The target was the PTS system mannose/fructose/sorbose family IIA component from Helcococcus kunzii.

Target sequence: MKLVICTHGKSAKELLESAEMIAGKQDNVVSLDFTDGCDLEELKSNLKKEILGDNNSVIVMVDLKGGTPFNLAFPFVIEKENCQMITGVNVAMLIEFFLSRTSIESIDQLVDSVIECGKESIDKISNLNQDKENEIFDDGI

Starting antibody Fv, numbered sequentially along each chain: VH: EVQLQQSGAELVRPGALVKLSCKASGFTLKNFPIHWVKQRPEQGLELIGWIFPPFGKAIYDPKFQDKASITADTSSNTAYLQLSSLTSEDTAVYYCARKLGYYLDYWGQGTTLTVSS VL: DIKMTQSPSSMSASLGESVTITCKASRDIDKYLSWYQQKPWKSPKTLIYYASNLYDGVPSRFSGSGSGQDYSLTISSLESDDTATYYCLQLAYELGTFGSGTKLELK

Predicted structure:
């Protein structure tokens, strides 16, 4: 199963690199950047090629619903039979996709798992006890 | 100080099941993939598999798919390797190691498992 | 499925000499190769990551190089403390692969 990532700015490539630090370098994935001053017809042509030009099932991940990446990809996602699009891409979604695409054969089940993982990765963290604030900074990658 | 503290040596009989532990200190286990490595006496290193604790999924080398079960308990900051249906081929030292980026940066001290009839 | 071919399997060298150990991957691993030192009855210790970066605290007489499929570890000015087995590891993909190891002995 193929992944196409398309976002505003250079974040598609950087999100992919962040996820690969955890899951390892991935095959069958393409990142496309919508940068300031980019040729929109070239970006649309690349999206068409990567989505429609592949016999595999394709998942498309974009950043903002209704943004330029979303709008350019949408016609091709609708045209292609075994293709779905996810908005609001984050690193957790990418890790879940890479770790699960070989064991989950259903595109619907994989997409649902990726979306749920992405939502569950988002949380509010607050300091509930000021006497322990020195311990909070010890975590991180 | 980052440390991976492994459980003590095990002497077990064939056919038994054993669960080895790897407790992290100085870092939060859920932020890093944890790898398990096997080394039979006088042999090289073999990767068994790894887990990224937040996702609860383990990835295994096919050789160990039916032998090993890798889990993590983020509340106790501990990773586990369970080995089933033990045979003499399972006699080895087992290491846990933390992955940082694309390499293993910290290693546990190893747990010696002896499977004796 | 990536194979790592490490050579030689063993070697002897004298104090102060320079030795080179090689690893060849069955496919391009884009410098995601690391080197480890293991002494008898001890856990491995990290020497080199990303083909050529020295891990913190490792003496500068250790150096790594390579790209694509071909990598090497060089130990210059050998010391007695360098008697050990050395392993390469690729972690470029989901499943890592160790080389078979190189046992280094001092004459």
């Amino acid at each position: 199963m193929k992944l196409v990532i398309c976002t505003h700015g250079k974040s598609a490539k950087e999100l992919l690199e962040s996820a690969e630090m955890i899951a390892g370098k991935q095959d069958n994935v393409v990142s496309l950047d919508f940068t300031d001053g980019c040729d929109l017809e070239e970006l649309k042509s690349n999206l068409k090629k990567e989505i429609l030009g592949d016999n595999n099932s394709v998942i498309v991940m974009v950043d903002l619903k209704g943004g330029t990446p979303f709008n350019l990809a949408f016609p091709f996602v609708i045209e292609k039979e075994n293709c779905q699009m996810i908005t609001g891409v984050n690193v957790a979604m990418l890790i879940e996709f890479f770790l699960s695409r070989t064991s989950i054969e259903s595109i619907d089940q994989l997409v649902d798992s990726v979306i749920e993982c992405g939502k569950e990765s988002i949380d509010k963290i607050s300091n509930l006890n000021q006497d322990k604030e020195n311990e909070i900074f010890d975590d991180g990658i | 100080e980052v440390q991976l503290q492994q459980s003590g040596a095990e002497l077990v009989r064939p056919g038994a099941l054993v669960k080895l532990s790897c407790k992290a200190s100085g870092f939060t286990l859920k932020n890093f993939p944890i790898h398990w490595v096997k080394q039979r006496p006088e042999q090289g290193l073999e990767l068994i598999g790894w887990i990224f604790p937040p996702f609860g999924k383990a990835i295994y080398d096919p050789k160990f798919q039916d032998k090993a079960s890798i889990t993590a308990d983020t509340s106790s900051n501990t990773a586990y390797l369970q080995l089933s249906s033990l045979t003499s081929e399972d006699t080895a030292v087992y290491y846990c190691a933390r992955k940082l980026g694309y390499y293993l940066d910290y290693w546990g001290q190893g747990t010696t498992l002896t499977v004796s009839s | 499925d990536i194979k790592m071919t490490q050579s030689p399997s063993s070697m002897s060298a004298s104090l102060g000499e320079s030795v080179t150990i090689t690893c060849k991957a069955s496919r391009d691993i884009d410098k995601y190769l690391s080197w480890y030192q293991q002494k008898p009855w001890k856990s491995p210790k990290t020497l080199i990551y990303y083909a050529s970066n020295l891990y913190d605290g490792v003496p500068s007489r250790f150096s790594g190089s390579g790209s694509g499929q071909d990598y090497s570890l060089t130990i210059s000015s050998l010391e007695s403390d360098d008697t050990a087995t050395y392993y390469c590891l690729q972690l470029a993909y989901e499943l890592g692969t160790f080389g078979s190891g190189t046992k280094l002995e001092l004459k």

All structures and changes in binding were computational predictions, and none was measured.

## Variant 1: VL 92

The replacement VL p.Ala92Leu altered a CDR-L3 residue that shared a backbone hydrogen bond with target Lys25. The complex was predicted to form about as readily as before, so the starting sequence remained the working design. Leucine kept the bond and added side-chain contact with Lys25, but VH Lys99 lost its bond to target Ile22 and VL Arg27 its salt bridge to target Asp27. Gain and losses may have cancelled.

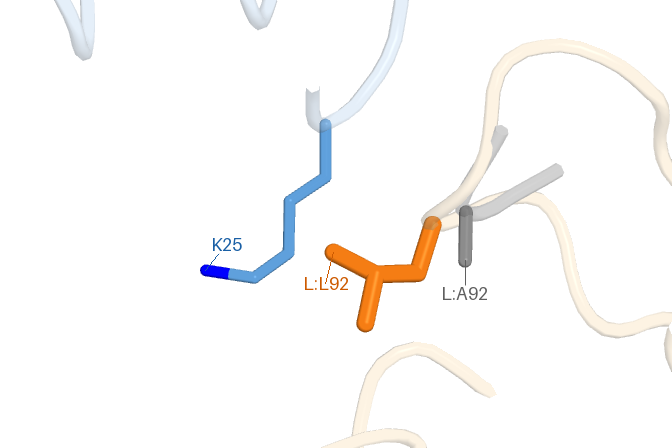
VL p.Ala92Leu beside target Lys25, with the old side chain gray, the new one orange and target residues blue. Here and below, any dashes link polar atoms that lie close in one sampled model; a bond that most other predictions lack is treated as absent in the text.

## Variant 2: VH 31 and 50, VL 30

This variant combined VH p.Asn31His, VH p.Trp50Phe and VL p.Asp30Gln. Asn31 had no stable contact, Trp50 lay against target Ala23 and Leu99, and Asp30 grazed target Lys25. It was predicted to be a far weaker binder than the working design. No reliable complex emerged; a smaller ring at VH 50 may have covered the hydrophobic surface less well, but that replacement was not isolated.

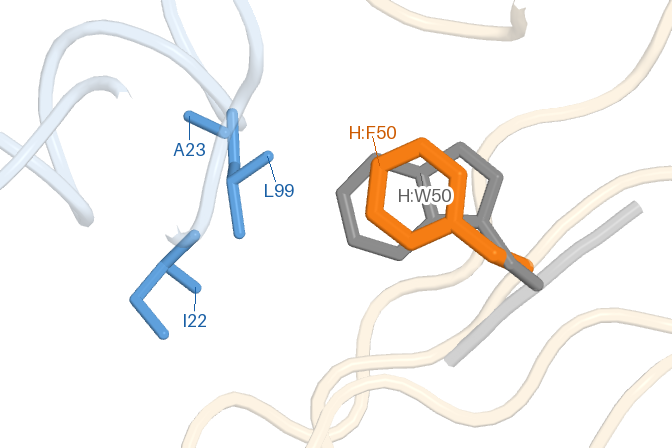
VH p.Trp50Phe with target Ile22, Ala23 and Leu99.

## Variant 3: VH 55, 59 and 99

VH p.Phe55Ser, p.Ile59Tyr and p.Lys99Trp were made together. Phe55 had covered target Ala92, Ile95 and Cys117, Ile59 had met target Leu99, and Lys99 had hydrogen-bonded to the backbone of target Met21 and Ile22. The variant came out far behind the working design in predicted binding. It could not be placed with confidence. Losing an aromatic ring, adding bulk and removing the lysine amine were all plausible causes.

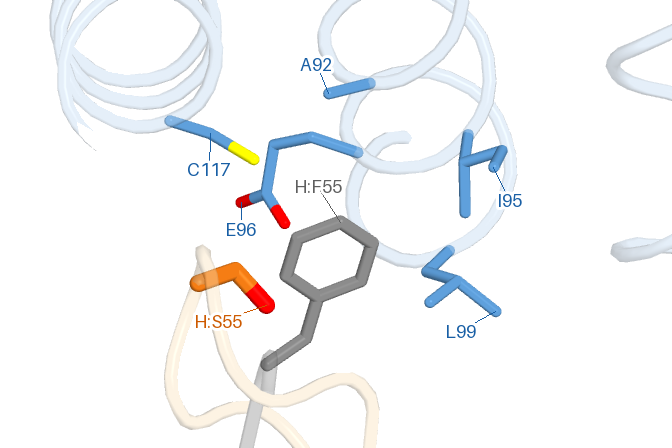
VH p.Phe55Ser with target Ala92, Ile95, Glu96, Leu99 and Cys117.

## Variant 4: VH 28

VH p.Thr28Ile changed a CDR-H1 residue with no persistent target contact. Binding was expected to be comparable, and the working design was retained. Isoleucine also found no partner, which probably explained why the added hydrophobicity mattered little.

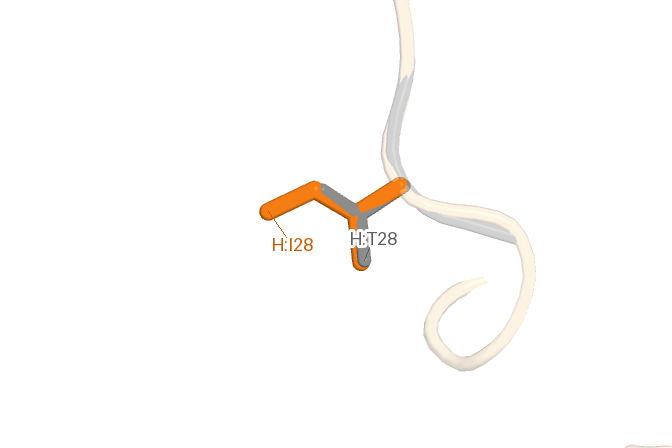
VH p.Thr28Ile, with the old binder laid onto the new pose and no target residue close enough to draw.

## Variant 5: VH 31, 50 and 99

VH p.Asn31Tyr, p.Trp50Ile and p.Lys99Glu replaced an unengaged asparagine, the tryptophan over target Ala23 and Leu99, and the lysine bonded to target Met21 and Ile22. The modelled grip was far looser than before. No dependable pose was obtained. Glutamate cannot donate hydrogen bonds to backbone carbonyls as lysine can, and isoleucine offers less surface than tryptophan, so either could have contributed.

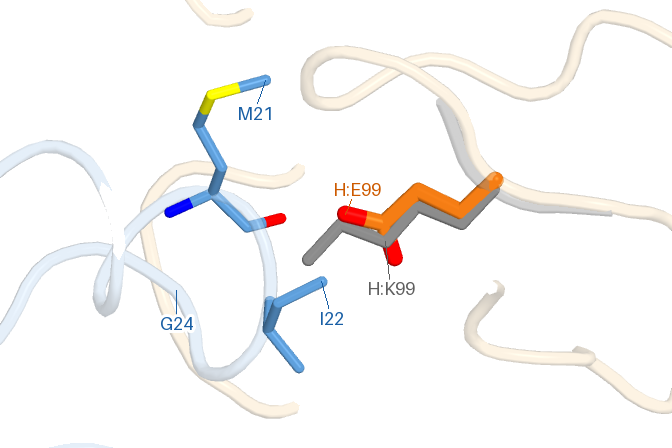
VH p.Lys99Glu with target Met21, Ile22 and Gly24, the variant laid onto the earlier design's pose.

## Variant 6: VL 94

VL p.Glu94Pro replaced a CDR-L3 glutamate that only brushed target Ala23, Gln26, Phe98 and Leu99. The complex was predicted to form more readily, and this variant became the working design. Proline settled against target Gly24. Its compact ring probably suited the exposed backbone of a glycine, and it may also have stiffened the loop while removing a charge from largely nonpolar surroundings.

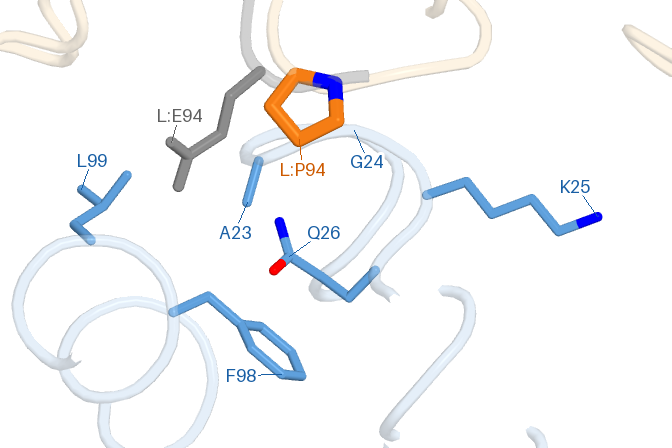
VL p.Glu94Pro with target Ala23, Gly24, Lys25, Gln26, Phe98 and Leu99.

## Variant 7: VH 54, 57 and 101

VH p.Pro54Leu, p.Lys57Arg and p.Gly101Val were introduced together. Pro54 had no lasting contact, Lys57 formed a salt bridge with target Glu96 and a hydrogen bond with target Ser100, and Gly101 scarcely reached target Met21. The variant was predicted to be the stronger binder, and all three replacements entered the working design.

Arg57 kept the lysine's interactions, lay along target Leu99 and Ser100, and hydrogen-bonded to target Ser113, as its broad guanidinium group would allow. Val101 rested against Met21, while Leu54 remained unengaged. The target's C-terminal tail also joined the interface: VH Asn31 bonded to the backbone of Asp139 and Ile141, and VH Pro33 met Ile141. Meanwhile, VH Trp50 lost target Ala23, and VH Lys99 and Tyr102 lost their hold on Met21. The gain could not be assigned to any one replacement.

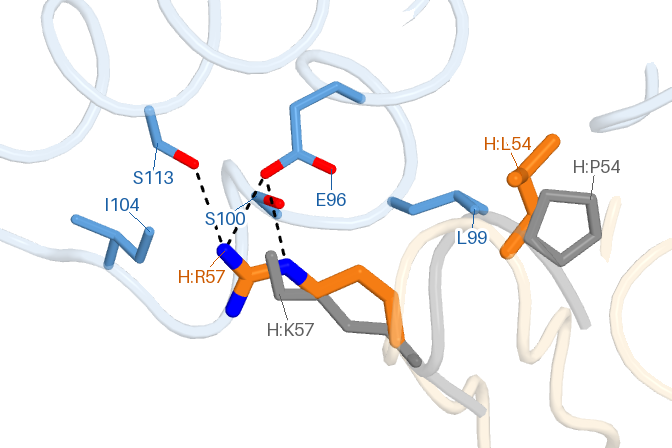
VH p.Lys57Arg and p.Pro54Leu with target Glu96, Leu99, Ser100, Ile104 and Ser113.

## Variant 8: VH 32

VH p.Phe32Tyr added a hydroxyl to a ring lying against target Asp139, Gly140 and Ile141. In the prediction it came out about level with the working design and was not adopted. Tyrosine preserved those contacts and bonded to the Asp139 backbone, perhaps gaining little because the bond merely replaced one with water.

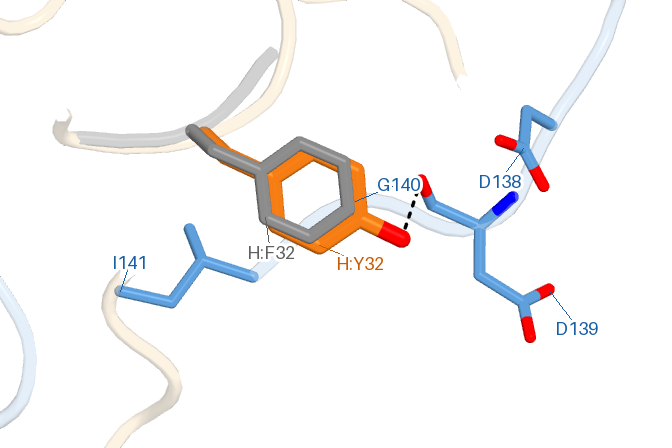
VH p.Phe32Tyr with target Asp138, Asp139, Gly140 and Ile141.

## Variant 9: VH 31 and 57, VL 28

VH p.Asn31Asp, VH p.Arg57Tyr and VL p.Asp28Leu altered the asparagine holding the target's tail, the arginine paired with target Glu96, and an aspartate skimming target Lys25. Binding was expected to be much poorer. Tyr57 hydrogen-bonded to Glu96 but lost the salt bridge and serine bonds, and neither Asp31 nor Leu28 made stable contact. VH Phe32 and Pro33 lost target Ile141, although some contacts of the starting design returned. The acidic tail may have repelled Asp31, compounding the loss of arginine.

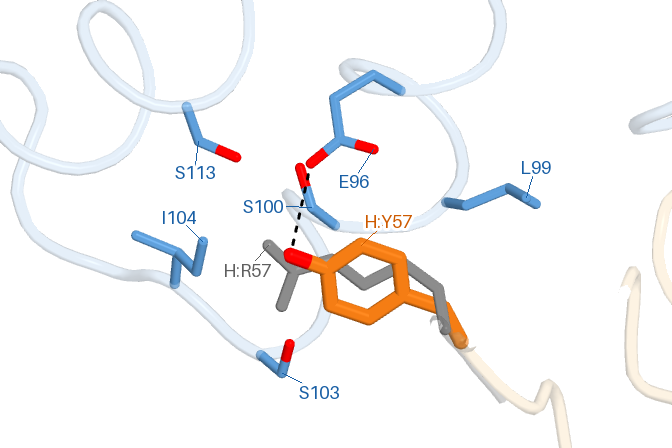
VH p.Arg57Tyr with target Glu96, Leu99, Ser100, Ser103, Ile104 and Ser113.

## Variant 10: VL 93

VL p.Tyr93Gln removed a CDR-L3 ring that rested against target Lys25. The predicted grip was far looser than before. Glutamine only grazed target Gly24 and Lys25, and a restored bond from VH Lys99 to target Met21 did not compensate. Because this replacement stood alone, it suggested that the flat aromatic face against the lysine's aliphatic chain was an important support.

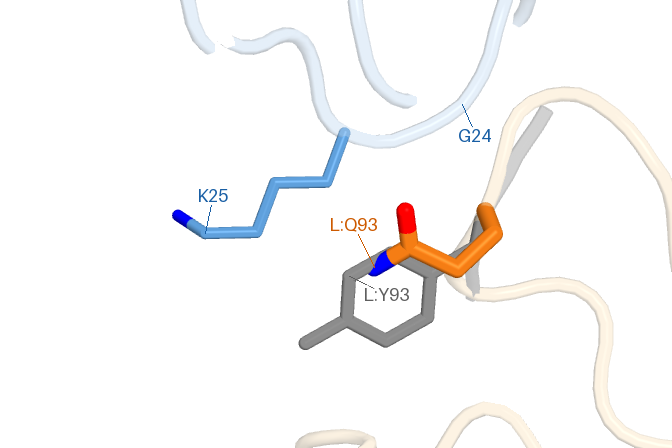
VL p.Tyr93Gln with target Gly24 and Lys25.

## Variant 11: VH 31 and 57, VL 94

This variant carried VH p.Asn31Tyr, VH p.Arg57Lys and VL p.Pro94Tyr. Asn31 had held target Asp139 and Ile141, Arg57 had linked target Glu96, Ser100 and Ser113, and Pro94 had fitted against target Gly24 and Lys25. The complex was predicted to form much less readily. Tyr31 kept the Ile141 backbone bond and reached target Phe137, but Lys57 retained only target Leu99, and Tyr94 made merely glancing contacts. The lost polar network and the lost proline fit seemed the likelier causes.

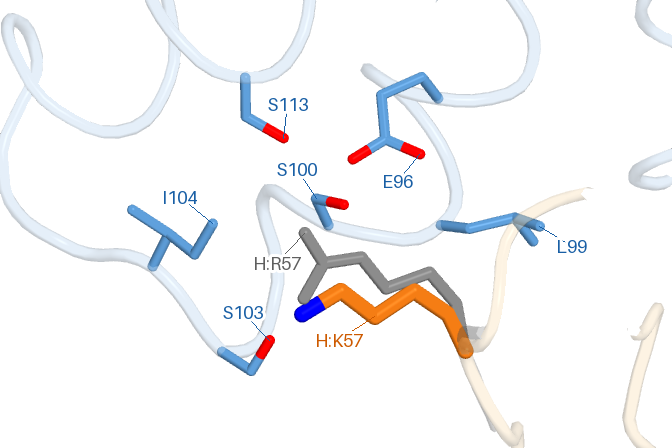
VH p.Arg57Lys with target Glu96, Leu99, Ser100, Ser103, Ile104 and Ser113.

## Variant 12: VH 33, 55 and 59

VH p.Pro33Met, p.Phe55Arg and p.Ile59Leu changed the proline against target Ile141, the ring spanning target Ala92, Ile95, Glu96, Leu99 and Cys117, and the isoleucine beside Leu99. The result was modelled as a far weaker binder. Arg55 formed salt bridges with target Glu96 and Glu120 but left Ala92, Ile95 and Leu99. Met33 shifted to target Ile22, Leu59 disengaged, and VH Asn31 lost its bonds to the tail. The new charge pairs apparently could not repay these losses.

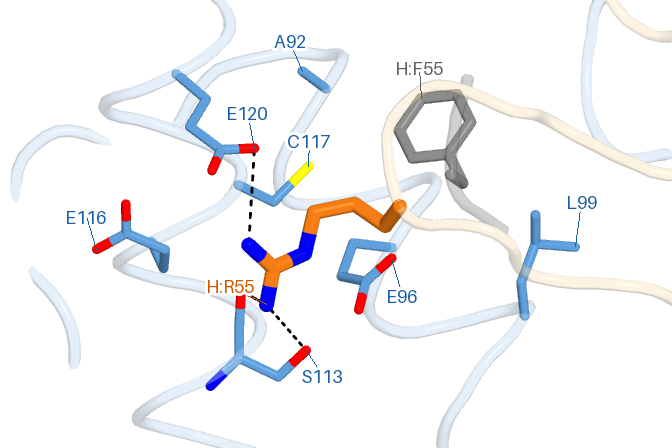
VH p.Phe55Arg with target Ala92, Glu96, Leu99, Ser113, Glu116, Cys117 and Glu120.

## Variant 13: VH 31, 57 and 101

VH p.Asn31Phe, p.Arg57Lys and p.Val101Gly altered the residues engaging the target's tail, its Glu96 region and its Met21, respectively. The variant fell behind the working design in predicted binding. Phe31 found no stable partner, Lys57 again kept only target Leu99, and Gly101 hardly reached Met21, although VH Tyr102 regained it. VH Phe32 and Pro33 also lost target Ile141, so the decline may have reflected weakening at several sites.

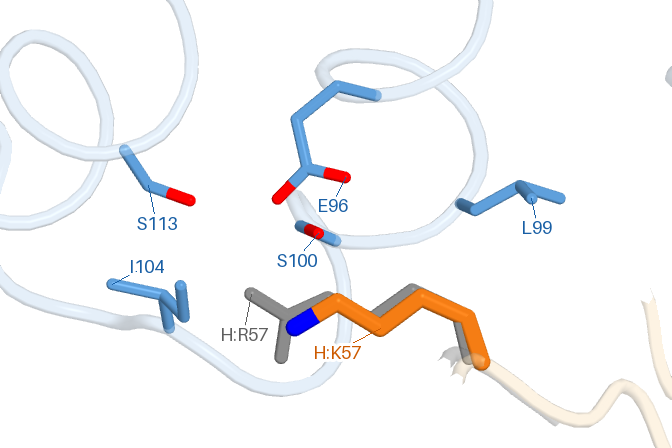
VH p.Arg57Lys with target Glu96, Leu99, Ser100, Ile104 and Ser113.

## Variant 14: VH 59

VH p.Ile59Val shortened a CDR-H2 side chain that touched target Leu99. Binding was expected to be comparable, and isoleucine was retained. Valine scarcely reached Leu99, suggesting that this contact contributed little, perhaps because VH Trp50, Phe55 and Arg57 also covered that residue.

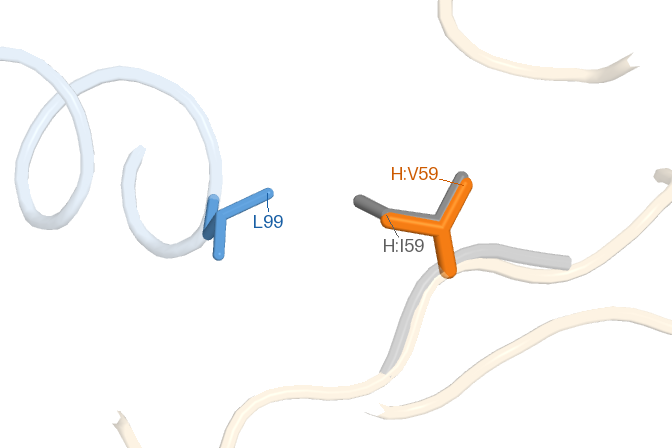
VH p.Ile59Val with target Leu99.

## Variant 15: VH 52, 99 and 100

VH p.Phe52Trp, p.Lys99Leu and p.Leu100Trp were combined. Phe52 lay against target Ile22 and Ile141, Lys99 now only brushed those residues and target Met21, and Leu100 grazed Ile141. The computed grip was far looser than before. No trustworthy pose was available to explain this, though two added tryptophans might have crowded the space around Ile141.

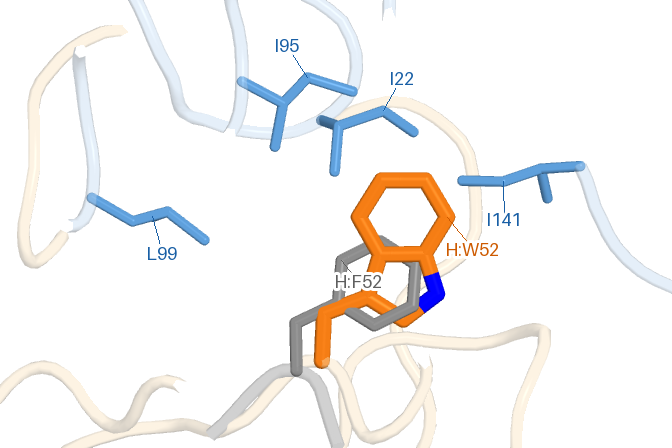
VH p.Phe52Trp with target Ile22, Ile95, Leu99 and Ile141.

## Variant 16: VH 31, 57 and 99

VH p.Asn31Pro, p.Arg57Lys and p.Lys99Val replaced the asparagine bonded to the target's tail, the arginine at target Glu96 and the lightly engaged CDR-H3 lysine. The complex was predicted to form far less readily. Its geometry remained uncertain. Proline lacks a backbone amide hydrogen and could have disturbed the tail pairing, but the other replacements were also possible causes.

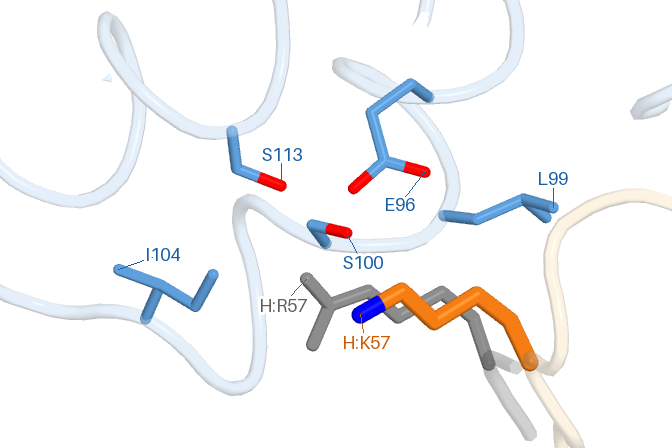
VH p.Arg57Lys with target Glu96, Leu99, Ser100, Ile104 and Ser113.

## Variant 17: VH 31, VL 50 and 96

VH p.Asn31Tyr was paired with VL p.Tyr50Lys and p.Gly96Ala. Asn31 had bonded to target Asp139 and Ile141, while neither VL residue had a stable contact. The variant was predicted to be the stronger binder and became the working design. Tyr31 kept the Ile141 backbone bond, lay against target Phe137 and hydrogen-bonded to target Glu135. Both VL positions stayed unengaged, making tyrosine's longer reach the most visible explanation, although indirect VL effects could not be excluded. Its presence here also suggested that variant 11 had suffered from its other replacements.

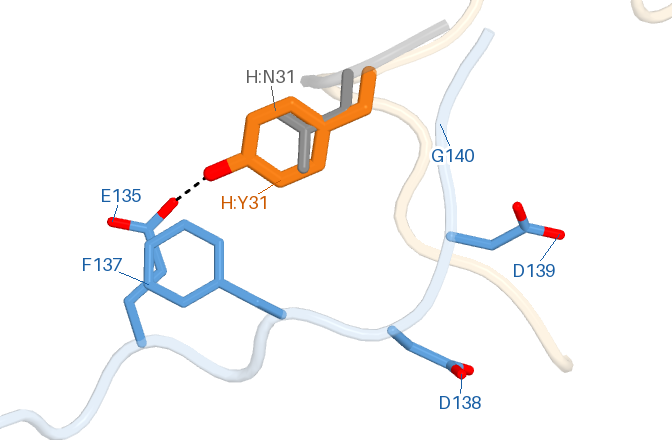
VH p.Asn31Tyr with target Glu135, Phe137, Asp138, Asp139 and Gly140.

## The final design

Variant 17 was the best design overall, with a confidently modelled interface and far better predicted binding than the start. It carried VH p.Asn31Tyr, p.Pro54Leu, p.Lys57Arg and p.Gly101Val, together with VL p.Tyr50Lys, p.Glu94Pro and p.Gly96Ala.

Final sequence: VH: EVQLQQSGAELVRPGALVKLSCKASGFTLKYFPIHWVKQRPEQGLELIGWIFPLFGRAIYDPKFQDKASITADTSSNTAYLQLSSLTSEDTAVYYCARKLVYYLDYWGQGTTLTVSS VL: DIKMTQSPSSMSASLGESVTITCKASRDIDKYLSWYQQKPWKSPKTLIYKASNLYDGVPSRFSGSGSGQDYSLTISSLESDDTATYYCLQLAYPLATFGSGTKLELK

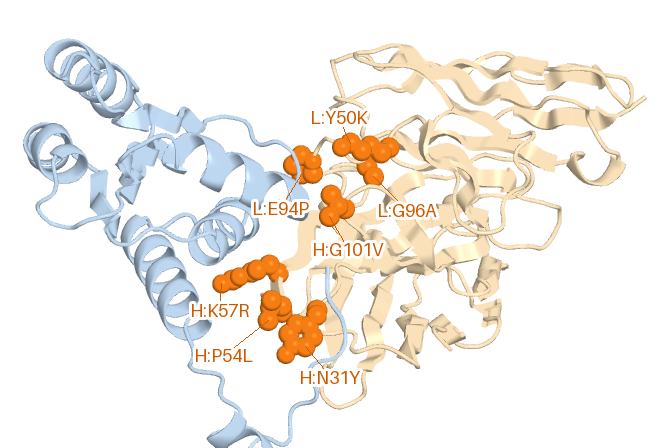
The final complex, with the target pale blue, the binder pale orange and side chains that differ from the start as orange spheres.

## What the predictions favored

At the target's Gly24 and Lys25, the predictions favored an aromatic ring at VL 93 and a compact proline at VL 94, the two preferences established by single replacements. VL 92 supplied a backbone bond with either alanine or leucine.

On the target's helices, the favored designs placed aromatic VH Trp50, Phe52 and Phe55 over Ile22, Ala92, Ile95, Leu99 and Cys117, with a small hydrophobic VH Val101 against Met21. VH Arg57 linked target Glu96, Ser100 and Ser113. Along the target's tail from Glu135 to Ile141, they used a tyrosine at VH 31, an aromatic ring at VH 32 and proline at VH 33.

The predictions argued most directly against glutamine at VL 93. Shrinking the ring at VH 50, putting a polar residue at VH 55, placing an acid at VH 31, and replacing VH Arg57 or Lys99 also accompanied predicted losses, though only in combined variants. Extra hydrophobicity away from the interface and an added hydrogen bond at VH 32 brought no clear predicted benefit.